# Reading a nanobody interface on ribulose-phosphate 3-epimerase

The target is ribulose-phosphate 3-epimerase from Candidatus Kaiserbacteria, possibly a single domain of it. The site is mostly loops, mixing charged side chains with nonpolar patches.

Target sequence: MRDKTLEIIPTCVPRSAADLAQSAHAISSFSSSIHIDIVDGIFAPSYTWPYTKNGVFEDFDLSSVSGLSAEIHLMVEEPREIGLQFARAGASRILGHVEAFDSENDAHSALYAWRRSDVREVGLGILMGTPLEVLEHHMLIVDVVHVMTIASIGKQGIPYDKNAPARVAEFHRHHPEVMISVDGGVSASNIEELARAGASRFCVGSAIVKAADPAKEYARLKTLAQKAIE

Starting nanobody: QVQLQESGGGLVQAGGSLRLSCAASGRGIIVLLMGWYRQAPGKERELVATISNSGVANYADSVRGRFTIARDNAKNTVYLQMNSLNPEDTAVYYCNAEIIGGGNWRLRDYWGQGTQVTVSS

Computed backbone of the complex, before any changes:
Amino acid sequence: MRDKTLEIIPTCVPRSAADLAQSAHAISSFSSSIHIDIVDGIFAPSYTWPYTKNGVFEDFDLSSVSGLSAEIHLMVEEPREIGLQFARAGASRILGHVEAFDSENDAHSALYAWRRSDVREVGLGILMGTPLEVLEHHMLIVDVVHVMTIASIGKQGIPYDKNAPARVAEFHRHHPEVMISVDGGVSASNIEELARAGASRFCVGSAIVKAADPAKEYARLKTLAQKAIE
Amino acid sequence: QVQLQESGGGLVQAGGSLRLSCAASGRGIIVLLMGWYRQAPGKERELVATISNSGVANYADSVRGRFTIARDNAKNTVYLQMNSLNPEDTAVYYCNAEIIGGGNWRLRDYWGQGTQVTVSS
Repeated sequence: MRDKTLEIIPTCVPRSAADLAQSAHAISSFSSSIHIDIVDGIFAPSYTWPYTKNGVFEDFDLSSVSGLSAEIHLMVEEPREIGLQFARAGASRILGHVEAFDSENDAHSALYAWRRSDVREVGLGILMGTPLEVLEHHMLIVDVVHVMTIASIGKQGIPYDKNAPARVAEFHRHHPEVMISVDGGVSASNIEELARAGASRFCVGSAIVKAADPAKEYARLKTLAQKAIE
Repeated sequence: QVQLQESGGGLVQAGGSLRLSCAASGRGIIVLLMGWYRQAPGKERELVATISNSGVANYADSVRGRFTIARDNAKNTVYLQMNSLNPEDTAVYYCNAEIIGGGNWRLRDYWGQGTQVTVSS
């Protein structure tokens, strides 16, 4: 069985290289890791750095986050190739969405290509409504399953889904050895329930970034999750 | 072939009610998020309401408390009950659905053709 360590991962939705650098600087004062959302404007309706418009991917580097363990969350139509570019740039973890592949074979090919590029971990994201059985064929390859806890990505105002803990518990029951990461509306109001359900990684954006004291909120969230499983 | 079929629009007096519906059809589809957007003349399309396949609803502030979104997963159909309508609700209302097909788990957005709602003062 894989040893599962509880982890809070602050998130960044970078609008530019400067925005990424500013976020990384702030996050580095209280966290050793960063979760970077990469959106191409096609898989989801908005785009992030290093895209400059829908589908237009630009050259980049990760020098501004070199002091952090970078987890890349790919919400893009070409996850294999984009993931390889982030792997070559020094990313620690690559997560692609199962809904971004045309077939099981394409997803397997991407996961293996990323792993061969010396990243520490590879994983698959899954949306709240996507049937969990789509993941079964990848369980021998993935290090982590990244469960979105909102019903849609990139759309404005989509709240945390109250059925997310039940979904996490369902997956955890069938695959107790697999690391479960959760992302989307995670905050003090739901993190304990998600931890009890079997999640051990918590990607937290606005609840940390917009807090009066982000470092204090980071620590509080970690305490709440740890206490829930004790 | 995925299709979204909207119905229920029309002309109504201020203070009145309308119920919109939208059915998604297609072989082997799984319908995730469904919702309604609207576009008034000269304005950008804006969110009205969404509902997840687990039943979690979300509303724009301008309609909260007046509009109710619901869905019937067996029929892949979403409904928008619009109460206490005012002239500012006049717009073309568009159904939106996020759908994946059987055997190919790739997600796609689909849009209806739109249905006109006109609220007279």

Every structure here is a model, and every binding effect is predicted from it rather than measured. Numbering is sequential along each chain, not by antibody convention. All replacements are in the nanobody, and each variant is compared with the working design, the best so far.

## Leu33Phe, Gly55Leu and Ile100Val

Q: Leu33 in CDR1 grazes target Ala151, Ser152, Lys155 and Ile158. Ile100 in CDR3 brushes target Thr130 and Pro131, while Gly55 in CDR2 has no steady partner. What do these replacements bring?

A: The variant ties with the start in silico and is not kept. Phe33 packs against target Ala151, Ser152 and Ile158, and Val100 against Glu99; Leu55 makes no lasting contact. Nanobody Ser54 and Val56 lose contacts with target Asp161, so gains and losses may cancel.

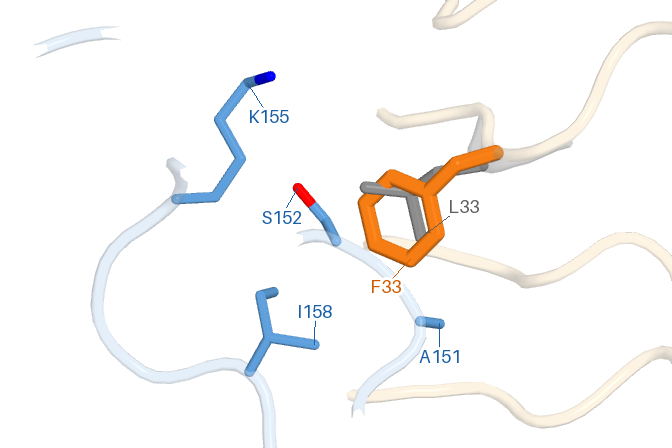
Leu33Phe beside target Ala151, Ser152, Lys155 and Ile158, with the old side chain gray, the new one orange and target residues blue. Dashes in these pictures mark polar contacts in a single prediction; a bond that most other predictions lack is treated as absent in the text.

## Ser52Asn and Leu107Gly

Q: Ser52 in CDR2 lightly touches target Ala151 and Asp161. Leu107 in CDR3 shares a backbone hydrogen bond with target Glu99. How does this pair fare?

A: It underperforms badly in silico, yielding no reliable pose. Asparagine may crowd its position, or glycine may loosen CDR3.

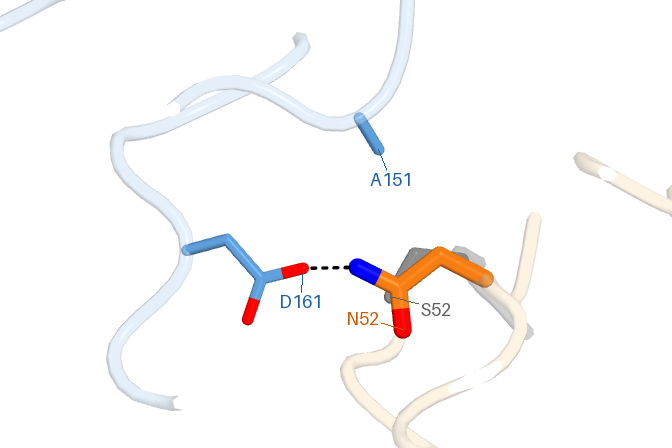
Ser52Asn with target Ala151 and Asp161.

## Leu32Ile, Ser54Phe and Glu98Leu

Q: Leu32 in CDR1 rests on target Gly129, and Ser54 hydrogen-bonds to target Asp161 and Asn163. Glu98 in CDR3 hydrogen-bonds to target Ser152 and forms a salt bridge with Lys155. Can nonpolar side chains serve throughout?

A: In silico the variant underperforms by far, and its placement is uncertain. Phenylalanine and leucine cannot supply those polar bonds, a plausible cause, though no replacement is isolated.

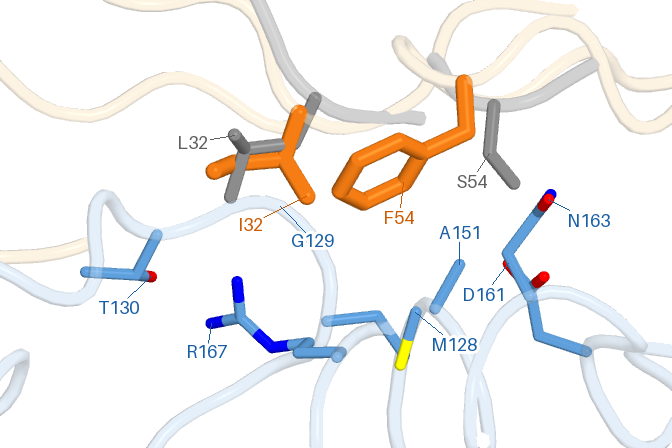
Ser54Phe and Leu32Ile near target Gly129, Asp161 and Asn163.

## Ser52Gly

Q: What if Ser52, skimming target Ala151 and Asp161, loses its side chain?

A: This variant outperforms the start in silico and becomes the working design. Gly52 only grazes target Ala151, while nanobody Leu107 gains packing on target Phe43. Extra room or backbone freedom may help the nanobody settle.

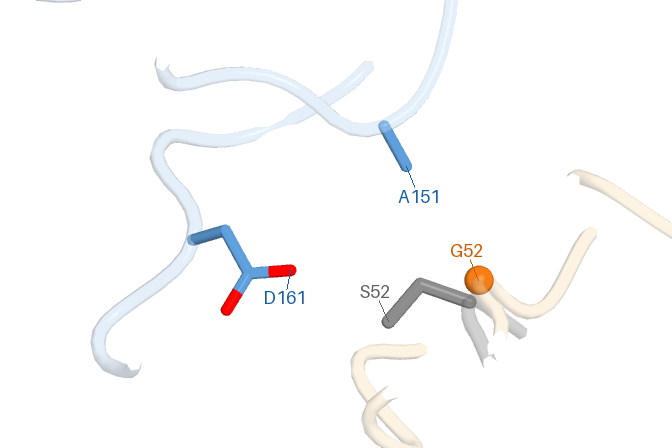
Ser52Gly with target Ala151 and Asp161.

## Asn53Ser and Val56Lys

Q: In CDR2, Asn53 brushes target Met128 and Gly129, and Val56 lies against target Asp161. Does lysine suit that acidic neighbor?

A: The pair heavily underperforms in silico, with no dependable pose. A long side chain may fit poorly at 56 despite its charge, but Asn53Ser could also contribute.

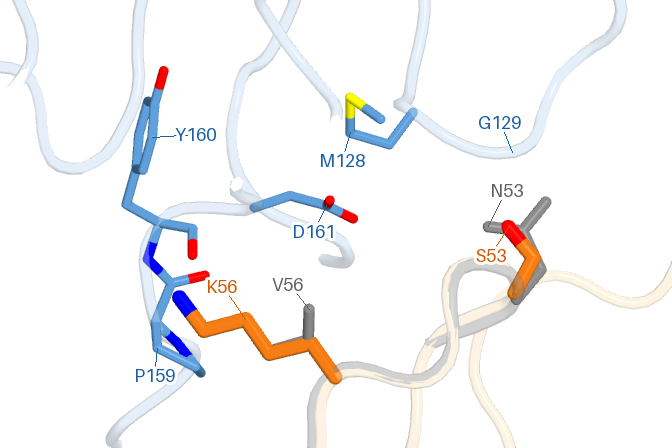
Val56Lys and Asn53Ser laid onto the earlier design's pose, near target Met128, Gly129 and Asp161.

## Arg106Ile and Leu107Ile

Q: Arg106 in CDR3 forms salt bridges with target Glu77 and Asp102 and hydrogen-bonds to the backbone of Glu77 and Ala100. Leu107 contacts target Phe43 and Glu99. What happens with isoleucine at both?

A: The variant underperforms sharply in silico and finds no convincing placement. Losing arginine's charge network is a likely reason, although branching at 107 may matter too.

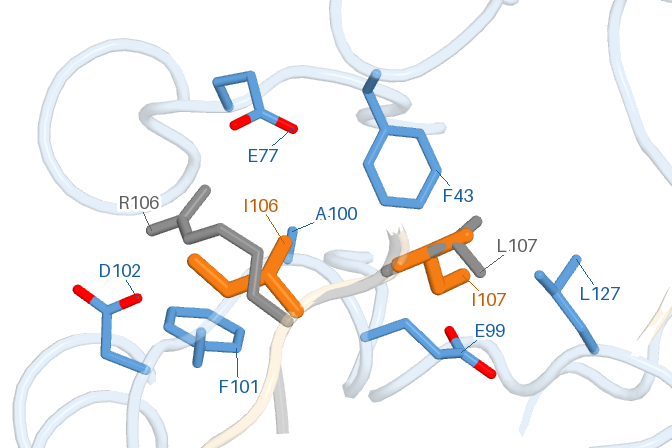
Arg106Ile and Leu107Ile laid onto the earlier design's pose, near target Phe43, Glu77, Glu99 and Asp102.

## Val56Trp

Q: Val56 packs against target Asp161. What does a large aromatic ring do here?

A: Tryptophan underperforms by a wide margin in silico, leaving the pose unresolved. It is probably too bulky for this spot.

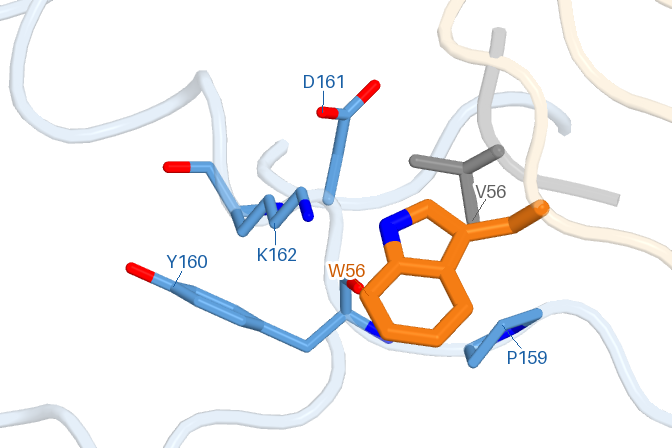
Val56Trp beside target Pro159, Tyr160, Asp161 and Lys162.

## Gly52Tyr and Asp109Gly

Q: Gly52 just reaches target Ala151, and Asp109 in CDR3 pairs with target Lys155. What follows from enlarging one and trimming the other?

A: The result severely underperforms in silico, without a trustworthy pose. Crowding by tyrosine, the missing salt bridge, or both could be responsible.

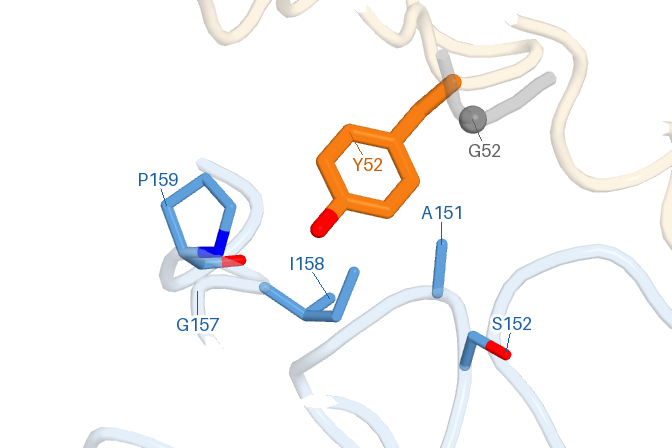
Gly52Tyr near target Ala151, Gly157, Ile158 and Pro159.

## Leu33Phe and Ile100Val

Q: Leu33 now rests on target Ser152, and Ile100 on target Glu99 and Thr130. How do these replacements fare with glycine at both 52 and 55?

A: Together they outperform the working design in silico, and both carry forward. Phe33 covers target Ala151, Ser152, Lys155 and Ile158, while Val100 retains Glu99. Nanobody Tyr37 and Leu107 gain packing on target Lys155 and Leu127, respectively. The ring plausibly fills space better, though valine's share is unknown.

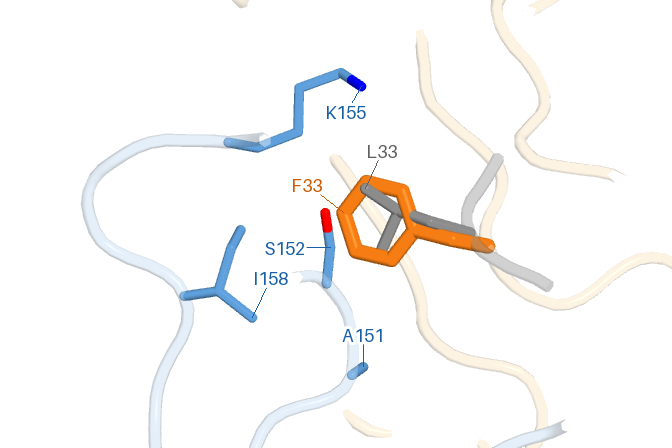
Leu33Phe with target Ala151, Ser152, Lys155 and Ile158.

## Leu32Glu, Asn96Ser and Glu98Asp

Q: Leu32 lies on target Leu127 and Gly129. Asn96 in CDR3 grazes target Lys155, and Glu98 bonds to it and Ser152. What comes of one new acid and two shorter side chains?

A: In silico this combination greatly underperforms, and no firm pose emerges. Glutamate may suit the nonpolar patch poorly, and aspartate may fall short of its partners.

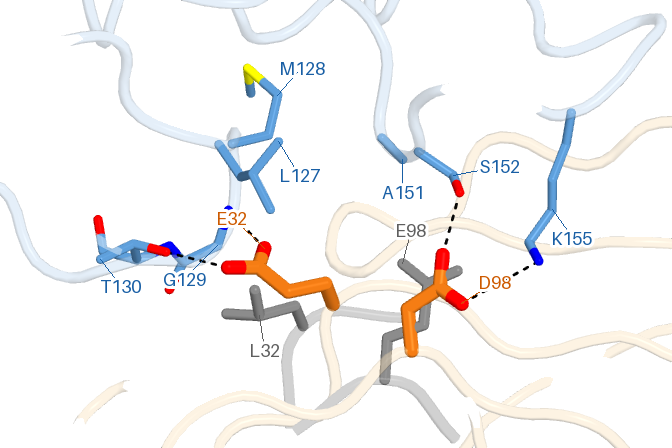
Leu32Glu and Glu98Asp near target Leu127, Gly129, Ser152 and Lys155.

## Ala57Thr, Gly102Thr and Asp109Glu

Q: Ala57 in CDR2 brushes target Pro159, Gly102 in CDR3 has no regular partner, and Asp109 pairs with target Lys155. Does a little more bulk matter?

A: The trio outperforms in silico and becomes the working design. Each position keeps its contact pattern, while nanobody Arg106 loses its bond to the backbone of target Glu77. The contacts do not explain the gain.

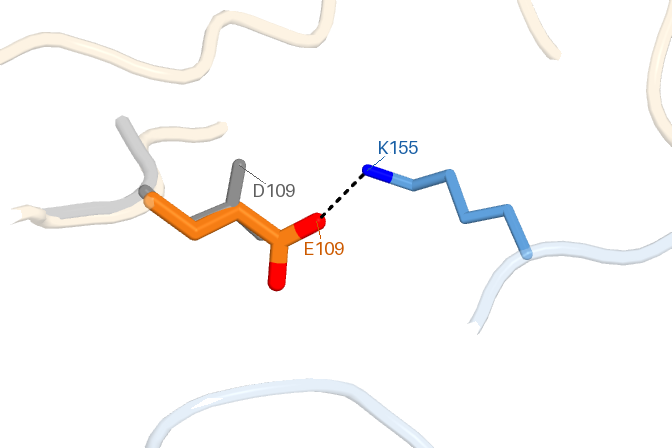
Asp109Glu with target Lys155.

## Gly52Ser

Q: Gly52 still skims target Ala151. How does serine compare in this setting?

A: Serine underperforms glycine in silico. It again brushes target Ala151 and Asp161, but nanobody Asn53 loses the packing it now makes on target Gly129. Even a small side chain may displace CDR2.

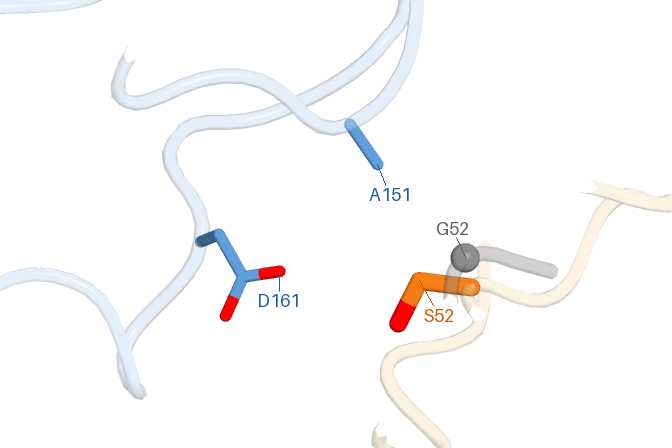
Gly52Ser with target Ala151 and Asp161.

## Phe33Leu, Gly52Ser and Glu109Asp

Q: Phe33 covers target Ala151, Ser152, Lys155 and Ile158; Gly52 grazes Ala151; Glu109 pairs with Lys155. What if all three revert?

A: The variant underperforms markedly in silico, a larger drop than with serine alone. Asp109 keeps the salt bridge and Ser52 brushes target Ala151 and Asp161, but Leu33 only skims its patch, and nanobody Asn53 leaves target Gly129. Thinner packing probably adds to serine's cost.

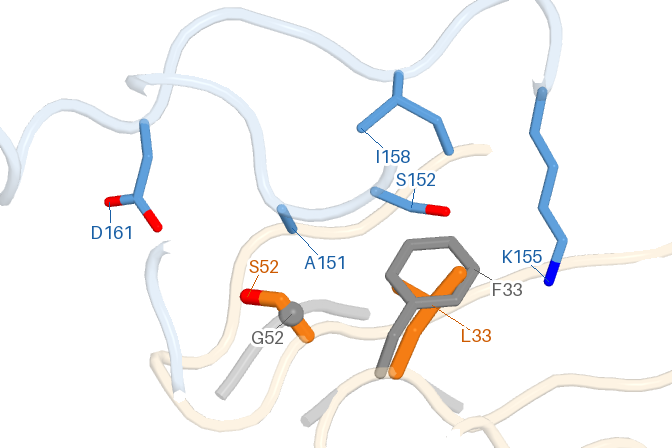
Phe33Leu and Gly52Ser near target Ala151, Ser152, Lys155, Ile158 and Asp161.

## Val56Arg

Q: Val56 sits against target Asp161. Can arginine use that negative charge?

A: Arginine underperforms in silico. It packs on target Pro159 and hydrogen-bonds to the backbone of Tyr160, but forms no salt bridge and approaches positive Lys162. Repulsion may compound the apparent poor fit of large residues here.

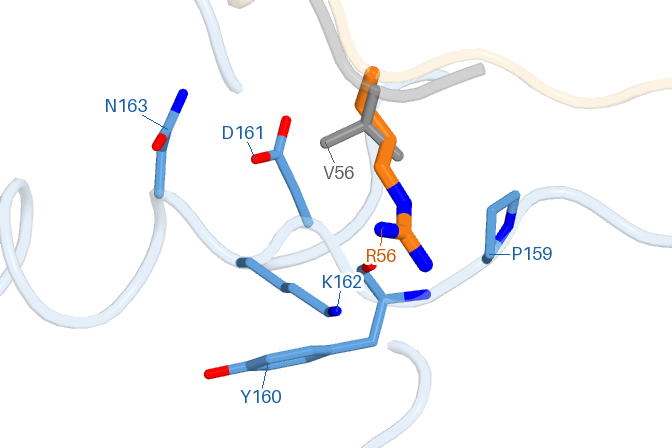
Val56Arg beside target Pro159, Tyr160, Asp161 and Lys162.

## Leu32Met and Asn96Lys

Q: Leu32 contacts target Leu127 and Gly129, and Asn96 now hydrogen-bonds to target Lys155. What do longer side chains bring?

A: This pair underperforms substantially in silico. Met32 extends its packing to target Thr130, but Lys96 sits near target Lys155, whose salt bridge with nanobody Glu109 disappears. Like-charge repulsion is the likelier cause.

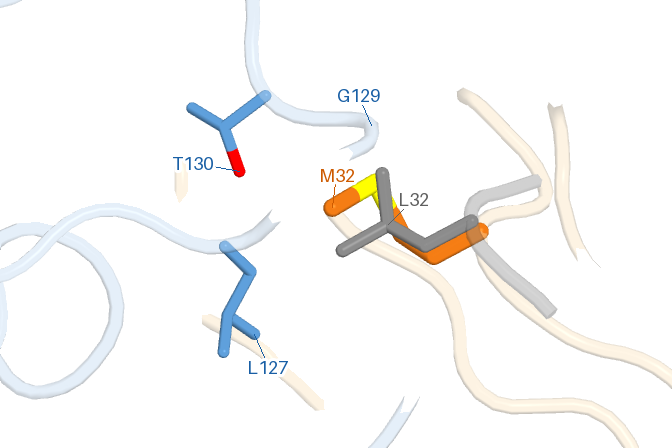
Leu32Met with target Leu127, Gly129 and Thr130.

## Phe33Leu, Val100Ile and Thr102Val

Q: Phe33 spans target Ala151, Ser152, Lys155 and Ile158. Val100 now brushes target Glu99 and Thr130, and Thr102 lacks a steady partner. How does an all-aliphatic set compare?

A: It underperforms in silico. Ile100 packs on target Thr130 and Val102 finds no partner, while Leu33 retains only target Ser152 and Lys155. Nanobody Asn53 also loses target Gly129. Reduced coverage at 33 may again be responsible.

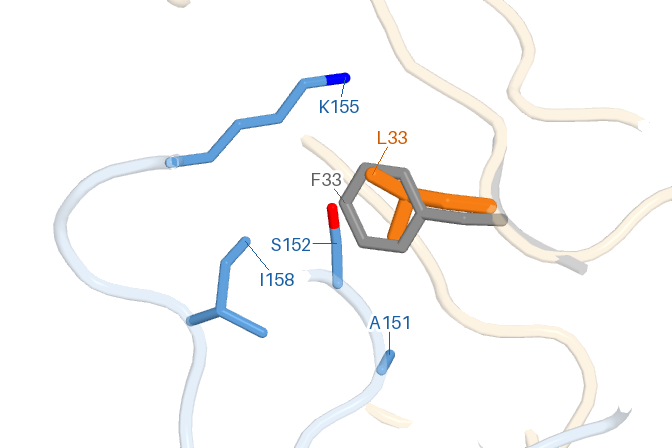
Phe33Leu with target Ala151, Ser152, Lys155 and Ile158.

## What the target wants

The best design carries Leu33Phe, Ser52Gly, Ala57Thr, Ile100Val, Gly102Thr and Asp109Glu. It far outperforms the start in silico, with a confidently predicted interface.

Final nanobody: QVQLQESGGGLVQAGGSLRLSCAASGRGIIVLFMGWYRQAPGKERELVATIGNSGVTNYADSVRGRFTIARDNAKNTVYLQMNSLNPEDTAVYYCNAEIVGTGNWRLREYWGQGTQVTVSS

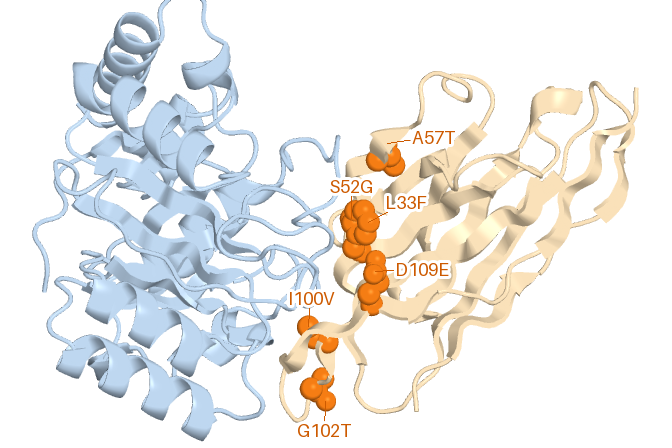
The final complex, with the target pale blue, the nanobody pale orange and side chains that differ from the start as orange spheres.

The predictions favor surrounding target Lys155 with acids at nanobody positions 98 and 109 and a neutral hydrogen-bonding residue at 96. They also favor keeping Arg106 facing target Glu77 and Asp102, and Ser54 bonding to target Asp161 and Asn163.

For packing, the models prefer an aromatic ring at 33 over target Ala151 and Ile158, and retain leucines at 32 and 107 around target Leu127. Nanobody Ile30 and Trp105 on target Pro131, and Asn58 by target Gly157 and Pro159, persist but are never varied.

The clearest single-position preferences are glycine at 52 and compact valine at 56. The predictions discourage bulk at either position and, less directly, positive charge near target Lys155 or Lys162 and the removal of established salt bridges.